# Editing a nanobody against sirohydrochlorin cobaltochelatase

The target was a bacterial sirohydrochlorin cobaltochelatase, possibly a single domain of it.

Target sequence: MQTKTLLLFHGTSGNEPLEKMSVFENNIRNFSKEDNDLTICYLKSQAPLLQTALERAAQKGISTIRVFPMFLLPGTHINSDIPAIIDNFNKNYTQVNVILEKCLTQDLYFAKYVSDRVK

Starting nanobody, numbered sequentially along the chain: QVQLVESGGGLVQAGGSLKVSCAASGRTFSDLNVAWFRQAPGKEREFVSGIVSTGYKSYADSVKGRFTISRDNTKNTVSLQMDSLKPEDTAVYYCAAIDYGRFNIRNPKVYAYWGQGTQVTVSS

Folding the sequences together gives this model.
Amino acid sequence: MQTKTLLLFHGTSGNEPLEKMSVFENNIRNFSKEDNDLTICYLKSQAPLLQTALERAAQKGISTIRVFPMFLLPGTHINSDIPAIIDNFNKNYTQVNVILEKCLTQDLYFAKYVSDRVK
Amino acid sequence: QVQLVESGGGLVQAGGSLKVSCAASGRTFSDLNVAWFRQAPGKEREFVSGIVSTGYKSYADSVKGRFTISRDNTKNTVSLQMDSLKPEDTAVYYCAAIDYGRFNIRNPKVYAYWGQGTQVTVSS
């Protein structure tokens, strides 16, 4: 079973954030010892959008897609917008499993990171 | 472990209304996605409506506008208000639940916990 990982950001206007995201992506890949199938996608303003990234993964025969929302707090995007996009995707791709991970402040490792940095 | 018990089924005339309820027991009900499925004789179990732990609601096209799903976390219940009922809505209605992270809410195969079902019969 192939698994695709999507790192989901809100997105913003302009090219400057995209250049910084490329550095971040490279750092993730450099720290990873495995060749994980990872793509950065956006909720708004930048390509690929979440809907597009989900569809591309399904069209390549991916059966499980993990969505990591790179959001600090669970707000309207986490509670409604992202669930709606995933549900709409599953209307057309009923056999593809989507795993929606919790946001950053709900992740114990992120709490540990903050604790380490504030020492 | 989560245990689910449905109630509120019965016989109703076409055009009428009925409310089915699902009571859940367990320690993490607020982290559960809950859905209603139904199965008519000789047919496969089909998605009716679902509610994600965060409050997002989904409906099958065949019931949208007529059915309303709601959750009460303090009572550990999920309810399905069914209005403008049709004979085609006749089925055994099942409550199902799964932990938040599994998001294909329309697929019965992803659900870990199931109730026993409640019969809804709509007469013409």
């Amino acid at each position: 079973m192939q698994t695709k990982t999507l790192l989901l950001f809100h997105g913003t206007s302009g090219n400057e954030p995209l250049e910084k995201m490329s550095v971040f992506e490279n750092n993730i890949r450099n720290f990873s010892k495995e060749d994980n199938d990872l793509t950065i996608c956006y909720l708004k303003s930048q390509a690929p959008l979440l809907q597009t990234a989900l569809e591309r993964a399904a069209q390549k025969g991916i059966s499980t897609i993990r969505v990591f929302p790179m959001f600090l707090l669970p707000g309207t995007h986490i509670n409604s917008d992202i669930p709606a996009i995933i549900d709409n995707f599953n209307k057309n791709y009923t056999q593809v499993n989507v795993i929606l991970e919790k946001c950053l402040t709900q992740d114990l490792y992120f709490a540990k990171y903050v604790s380490d940095r504030v020492k | 472990q989560v245990q689910l018990v449905e109630s509120g089924g019965g016989l109703v005339q076409a055009g009428g209304s009925l409310k089915v309820s699902c009571a859940a027991s367990g320690r993490t009900f607020s982290d559960l996605n809950v859905a209603w499925f139904r199965q008519a004789p000789g047919k496969e179990r089909e998605f009716v409506s679902g509610i994600v732990s965060t409050g997002y609601k989904s409906y099958a096209d065949s019931v949208k506008g007529r059915f309303t799903i709601s959750r009460d976390n303090t009572k550990n219940t999920v309810s399905l208000q069914m209005d403008s009922l049709k004979p085609e809505d006749t089925a055994v209605y099942y409550c199902a639940a799964i932990d938040y992270g599994r998001f294909n809410i329309r697929n019965p195969k992803v659900y870990a916990y199931w109730g026993q079902g409640t019969q809804v019969t709509v007469s013409s």

Every structure and binding effect below is a computed estimate, and nothing was measured.

## 1. Y100P and V110I

Both edits fell in the binder's CDR3, where Y100 rested against target K102 and V110 only grazed target N97. Predicted affinity was about level with the starting design, which remained the parent (the best design so far). Proline made no lasting contact and isoleucine still just brushed N97, suggesting that the contact with K102 contributed little.

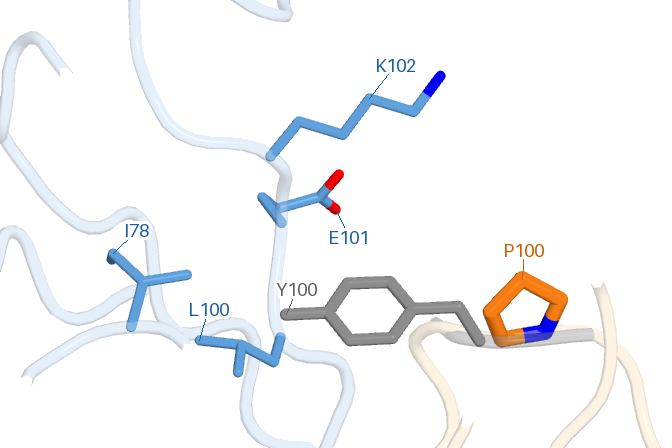
Y100P near target L100, E101 and K102, with the old side chain in gray, the new one in orange and target residues in blue. Here and below, any dashes link polar atoms that lie close in one sampled model; the text follows the consensus of the predictions, so the two can differ.

## 2. Y56M and N104L

Binder Y56, in CDR2, lay against the target's helical P83, A84 and D87 and hydrogen-bonded to D87. Binder N104, in CDR3, touched target N90 and hydrogen-bonded to the backbone of loop residues T94 and V96. Predicted affinity decreased sharply, and the candidate was dropped. No reliable bound structure emerged. Methionine lacks the ring and leucine cannot make side-chain hydrogen bonds, so either edit could have been responsible.

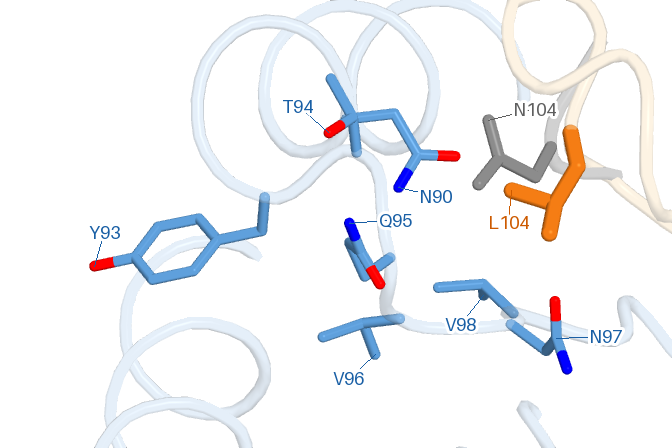
N104L beside target N90, T94 and V96.

## 3. Y56R

This candidate changed only the binder tyrosine covering target P83, A84 and D87. The result was a large decrease in predicted affinity, so the parent stayed. The complex could not be modelled with confidence. Although arginine could in principle pair with D87, its flexible, charged chain was probably a poor substitute for a ring on the nonpolar P83 and A84.

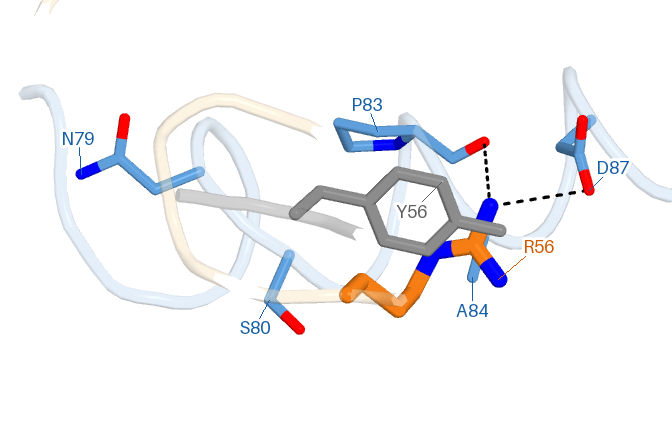
Y56R near target P83, A84 and D87.

## 4. T54S

In CDR2, binder T54 touched target N79 and hydrogen-bonded to its backbone. Predicted affinity held steady, and the parent was retained. Serine made the same contacts, so threonine's methyl group appeared dispensable.

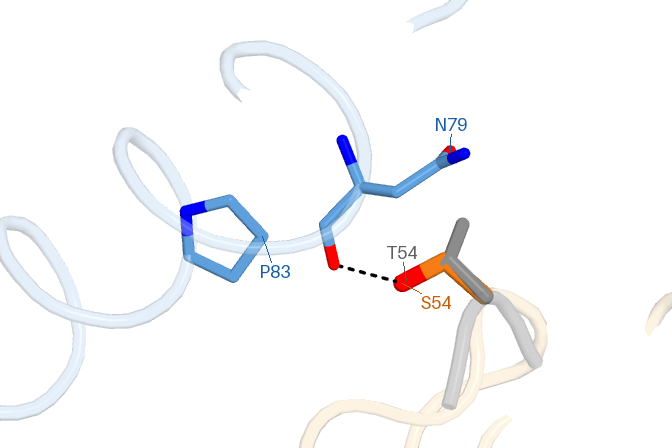
T54S beside target N79 and P83.

## 5. T54S and F103A

The serine edit next to target N79 was paired with one in CDR3. There, binder F103 packed against target P83, I86 and L100 and formed a backbone hydrogen bond with strand residue V98.

Predicted affinity increased, and both edits went into the new parent. S54 kept its N79 contacts, while A103 preserved the backbone bond and nestled against I86 and V98. Since T54S alone was neutral, F103A was the likely source of the gain. A methyl group may let the loop settle against the strand more comfortably than a bulky ring does.

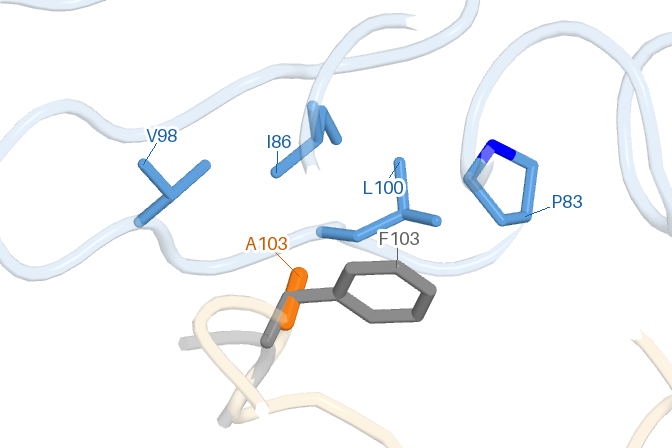
F103A among target P83, I86, V98 and L100.

## 6. Y56W

A larger aromatic replaced binder Y56, which sat on target P83, A84 and D87. Predicted affinity decreased, and the edit was discarded. Tryptophan covered the same residues and reached target S80, and binder R106 now also packed against D87, but the hydrogen bond from position 56 was gone. That loss or an awkward fit of the bigger ring may have outweighed the added contact.

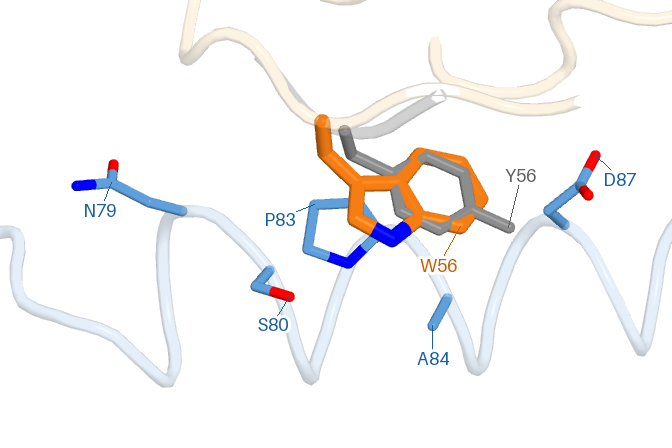
Y56W over target S80, P83, A84 and D87.

## 7. S54R and R106H

Binder S54 hydrogen-bonded to the backbone of target N79. Binder R106, in CDR3, formed a salt bridge with target D87 and leaned on the similarly charged K91. A steep decrease in predicted affinity ruled this candidate out. With no dependable pose to inspect, both added bulk at 54 and a shorter, mostly neutral ring at 106 were possible causes.

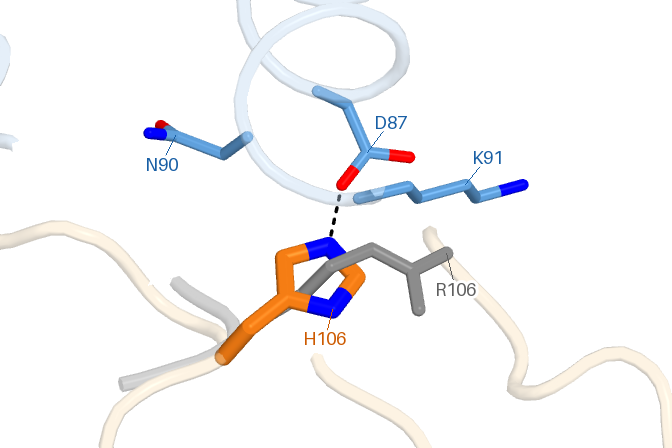
R106H near target D87, N90 and K91.

## 8. Y56L

Leucine took the place of the binder tyrosine on target P83, A84 and D87. Predicted affinity decreased greatly, leaving the parent unchanged. The binding pose was uncertain. Hydrophobicity alone seemed insufficient here, perhaps because a branched side chain cannot lie flat on the helix as a ring can.

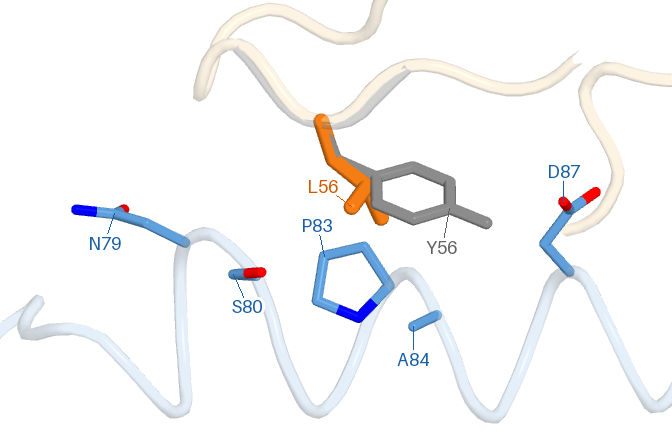
Y56L, overlaid on the earlier design's pose, near target P83, A84 and D87.

## 9. V110F

Binder V110 made only glancing contact with target N97. With phenylalanine there, predicted affinity increased, and this candidate became the parent. The ring spread over target Q95, V96 and N97, and binder N107 gained a hydrogen bond to Q95. The longer side chain probably reached surface that valine could not.

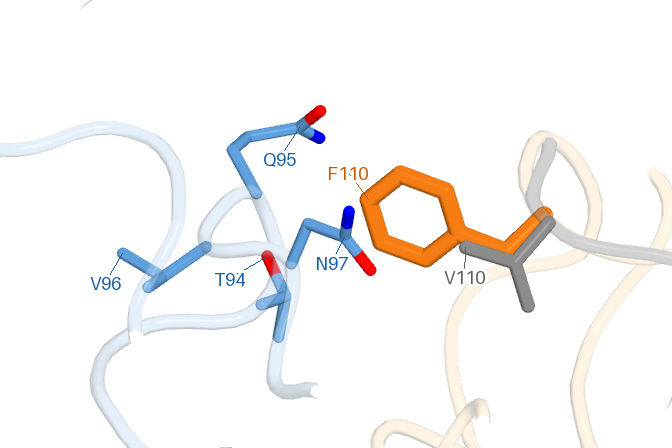
V110F beside target Q95, V96 and N97.

## 10. Y56R and F110Y

These edits changed binder Y56, on target P83, A84 and D87, and binder F110, on target Q95, V96 and N97. Predicted affinity decreased heavily, and neither was kept. No credible complex was obtained. Y56R had done similar damage alone, so the result said little about tyrosine at 110.

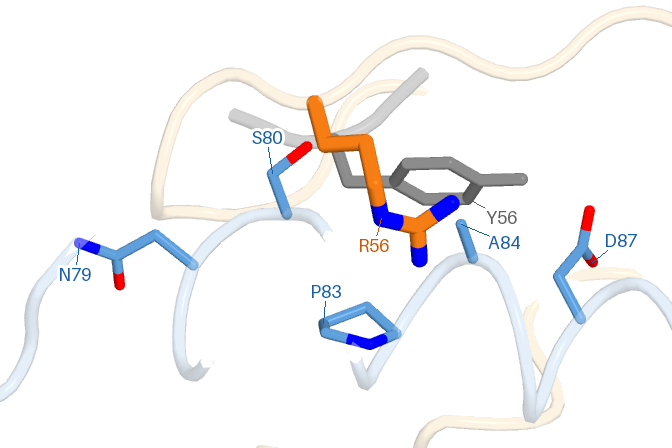
Y56R facing target P83, A84 and D87.

## 11. Y56F

This edit removed the hydroxyl from binder Y56, which hydrogen-bonded to target D87. Predicted affinity was essentially unchanged, and the parent kept tyrosine. Phenylalanine still covered P83, A84 and D87 without that bond, and the link between binder N107 and target Q95 also disappeared. Neither bond seemed essential. A six-membered aromatic ring was apparently what mattered, which pointed to size or shape as tryptophan's problem.

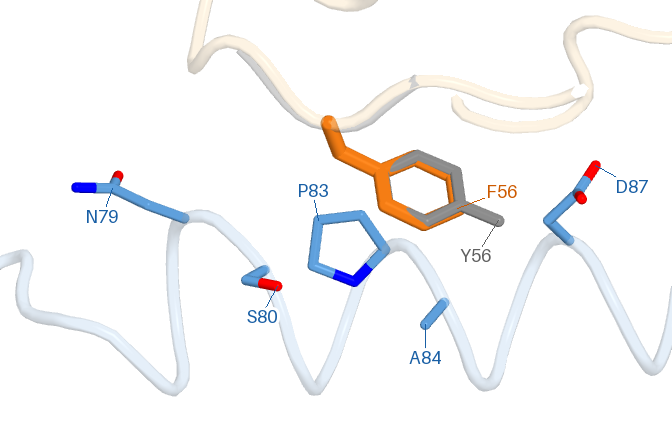
Y56F against target P83, A84 and D87.

## 12. R106Q

Binder R106 was attracted to target D87 but also lay close to the positive K91. Switching to glutamine made no real difference to predicted affinity, so arginine stayed. Q106 hydrogen-bonded to D87 and packed against target N90 and K91. Giving up the salt bridge may have been offset by relief from charge repulsion.

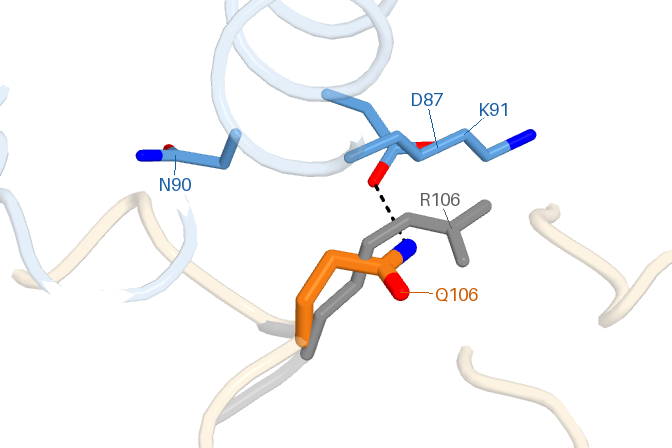
R106Q among target D87, N90 and K91.

## 13. S58W

Binder S58, in CDR2, hydrogen-bonded to target D87. Tryptophan brought a large decrease in predicted affinity and was rejected. The candidate could not be placed reliably on the target. Plausibly, the indole both removed the serine's bond and crowded a spot also used by binder Y56 and R106.

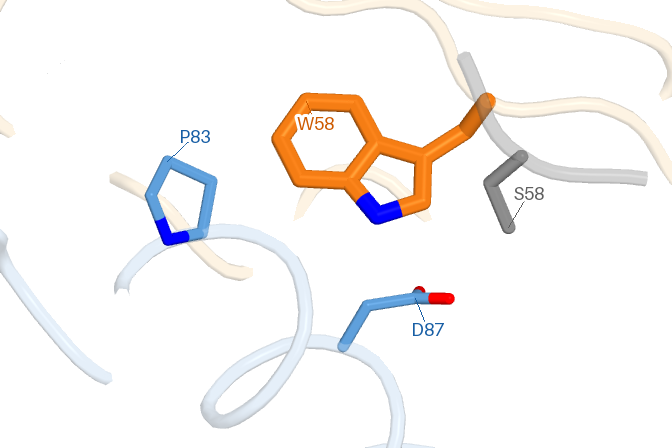
S58W near target P83 and D87.

## 14. S54R

This time binder S54, which touched target N79 and bonded to its backbone, was edited alone. Predicted affinity stayed about the same, and serine was retained. Arginine lost the hydrogen bond but still touched N79, suggesting a tolerant position. That made R106H, or the combination, the likelier problem in candidate 7, although the parent had changed since then.

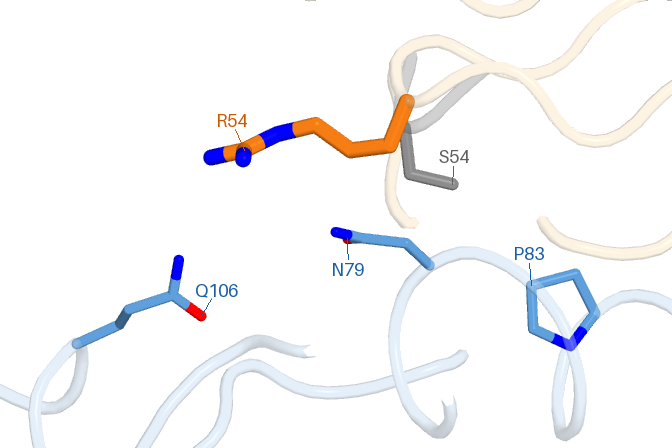
S54R near target N79, P83 and Q106.

## 15. G101N

In CDR3, binder G101 formed a backbone hydrogen bond with target L100 and had no side chain to contribute. Predicted affinity increased with asparagine, making this candidate the parent. N101 kept the backbone bond and added packing against target I99. That contact probably helped, and replacing flexible glycine may also have steadied the loop along the strand.

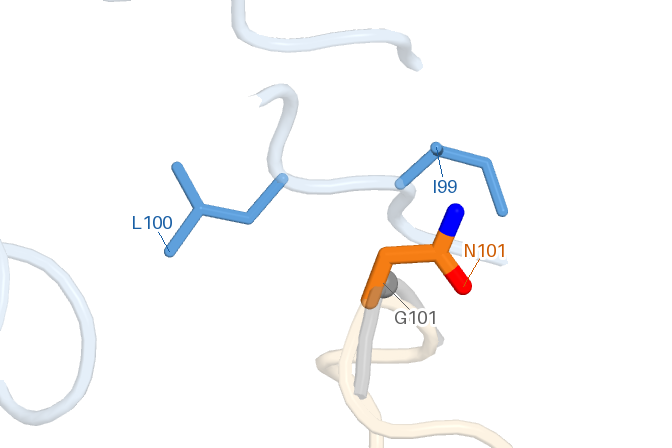
G101N beside target I99 and L100.

## 16. N101Y

Binder N101, resting on target I99 and backbone-bonded to L100, was changed to tyrosine. There was no appreciable shift in predicted affinity, so asparagine remained. Tyrosine preserved both interactions, implying that having a side chain against I99 mattered more than its exact chemistry.

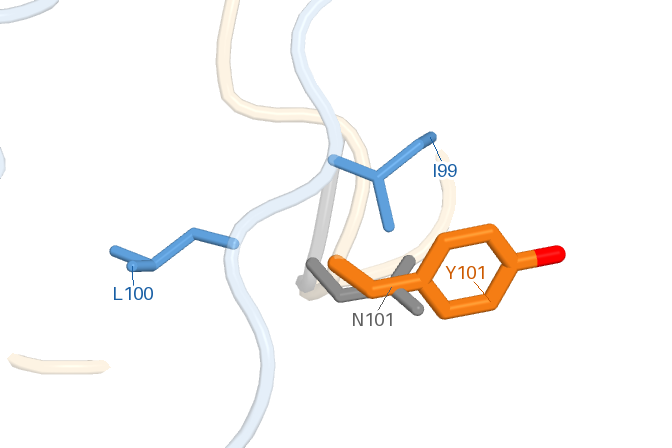
N101Y beside target I99 and L100.

## 17. S58K

Lysine replaced binder S58, a hydrogen-bond partner of target D87. Predicted affinity decreased substantially, and the parent stood. K58 did form a salt bridge with D87, but it also approached the positive target K91. Meanwhile, binder Y56 lost its bond and packing with D87, and binder N107 lost its packing on target T94. As with tryptophan, a large side chain here seemed to disrupt its surroundings, and charge repulsion may have added to the cost.

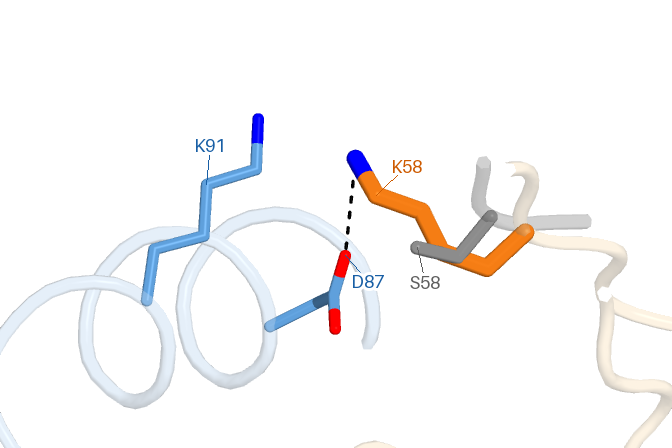
S58K near target D87 and K91.

## 18. F110L

Binder F110 lay across target Q95, V96 and N97. Leucine left predicted affinity roughly where it was, and phenylalanine was kept. L110 packed only against N97, so the wider footprint did not fully explain phenylalanine's earlier gain. Firm contact with N97, which valine and isoleucine only skimmed, may have been enough.

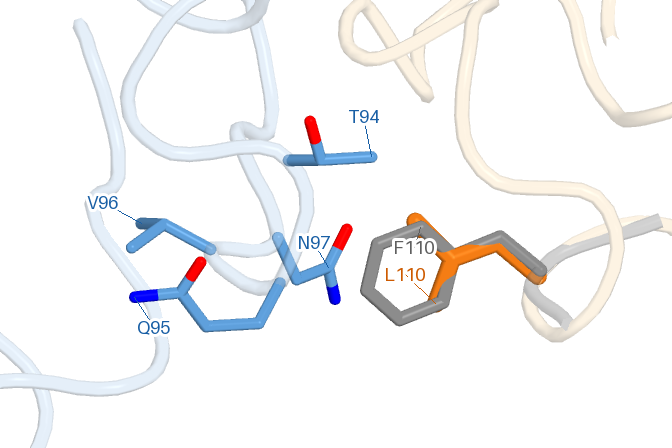
F110L near target Q95, V96 and N97.

## The best design and what the target wants

Candidate 15 was the best overall, carrying T54S, G101N, F103A and V110F. Its predicted affinity was far higher than the starting design's, and its interface was modelled with confidence.

Final sequence: QVQLVESGGGLVQAGGSLKVSCAASGRTFSDLNVAWFRQAPGKEREFVSGIVSSGYKSYADSVKGRFTISRDNTKNTVSLQMDSLKPEDTAVYYCAAIDYNRANIRNPKFYAYWGQGTQVTVSS

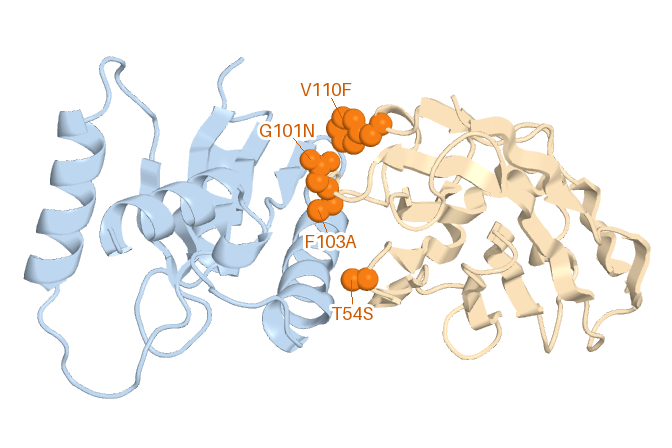
The final complex, with the target in pale blue, the binder in pale orange and side chains that differ from the start as orange spheres.

On the target's helix, the predictions favor tyrosine or phenylalanine at binder position 56, covering P83, A84 and D87. They also favor keeping the small serine at binder 58, and arginine or glutamine at binder 106, as partners for target D87.

Along the target's strand, they favor backbone hydrogen bonds from binder 101 and 103 to target L100 and V98. Asparagine or tyrosine suited 101, against target I99, while alanine suited 103, against target I86 and V98. At binder 110, phenylalanine or leucine reached target N97. Binder N104 and N107 bonded to the backbone of the adjoining target loop in the final model, though neither was tested alone. Binder positions 54 and 100 appeared forgiving.

The predictions argue against non-aromatic residues or tryptophan at binder 56, and against large side chains at 58, even one that makes a salt bridge. N104L and R106H also warrant caution, though each lowered predicted affinity only in company with another edit.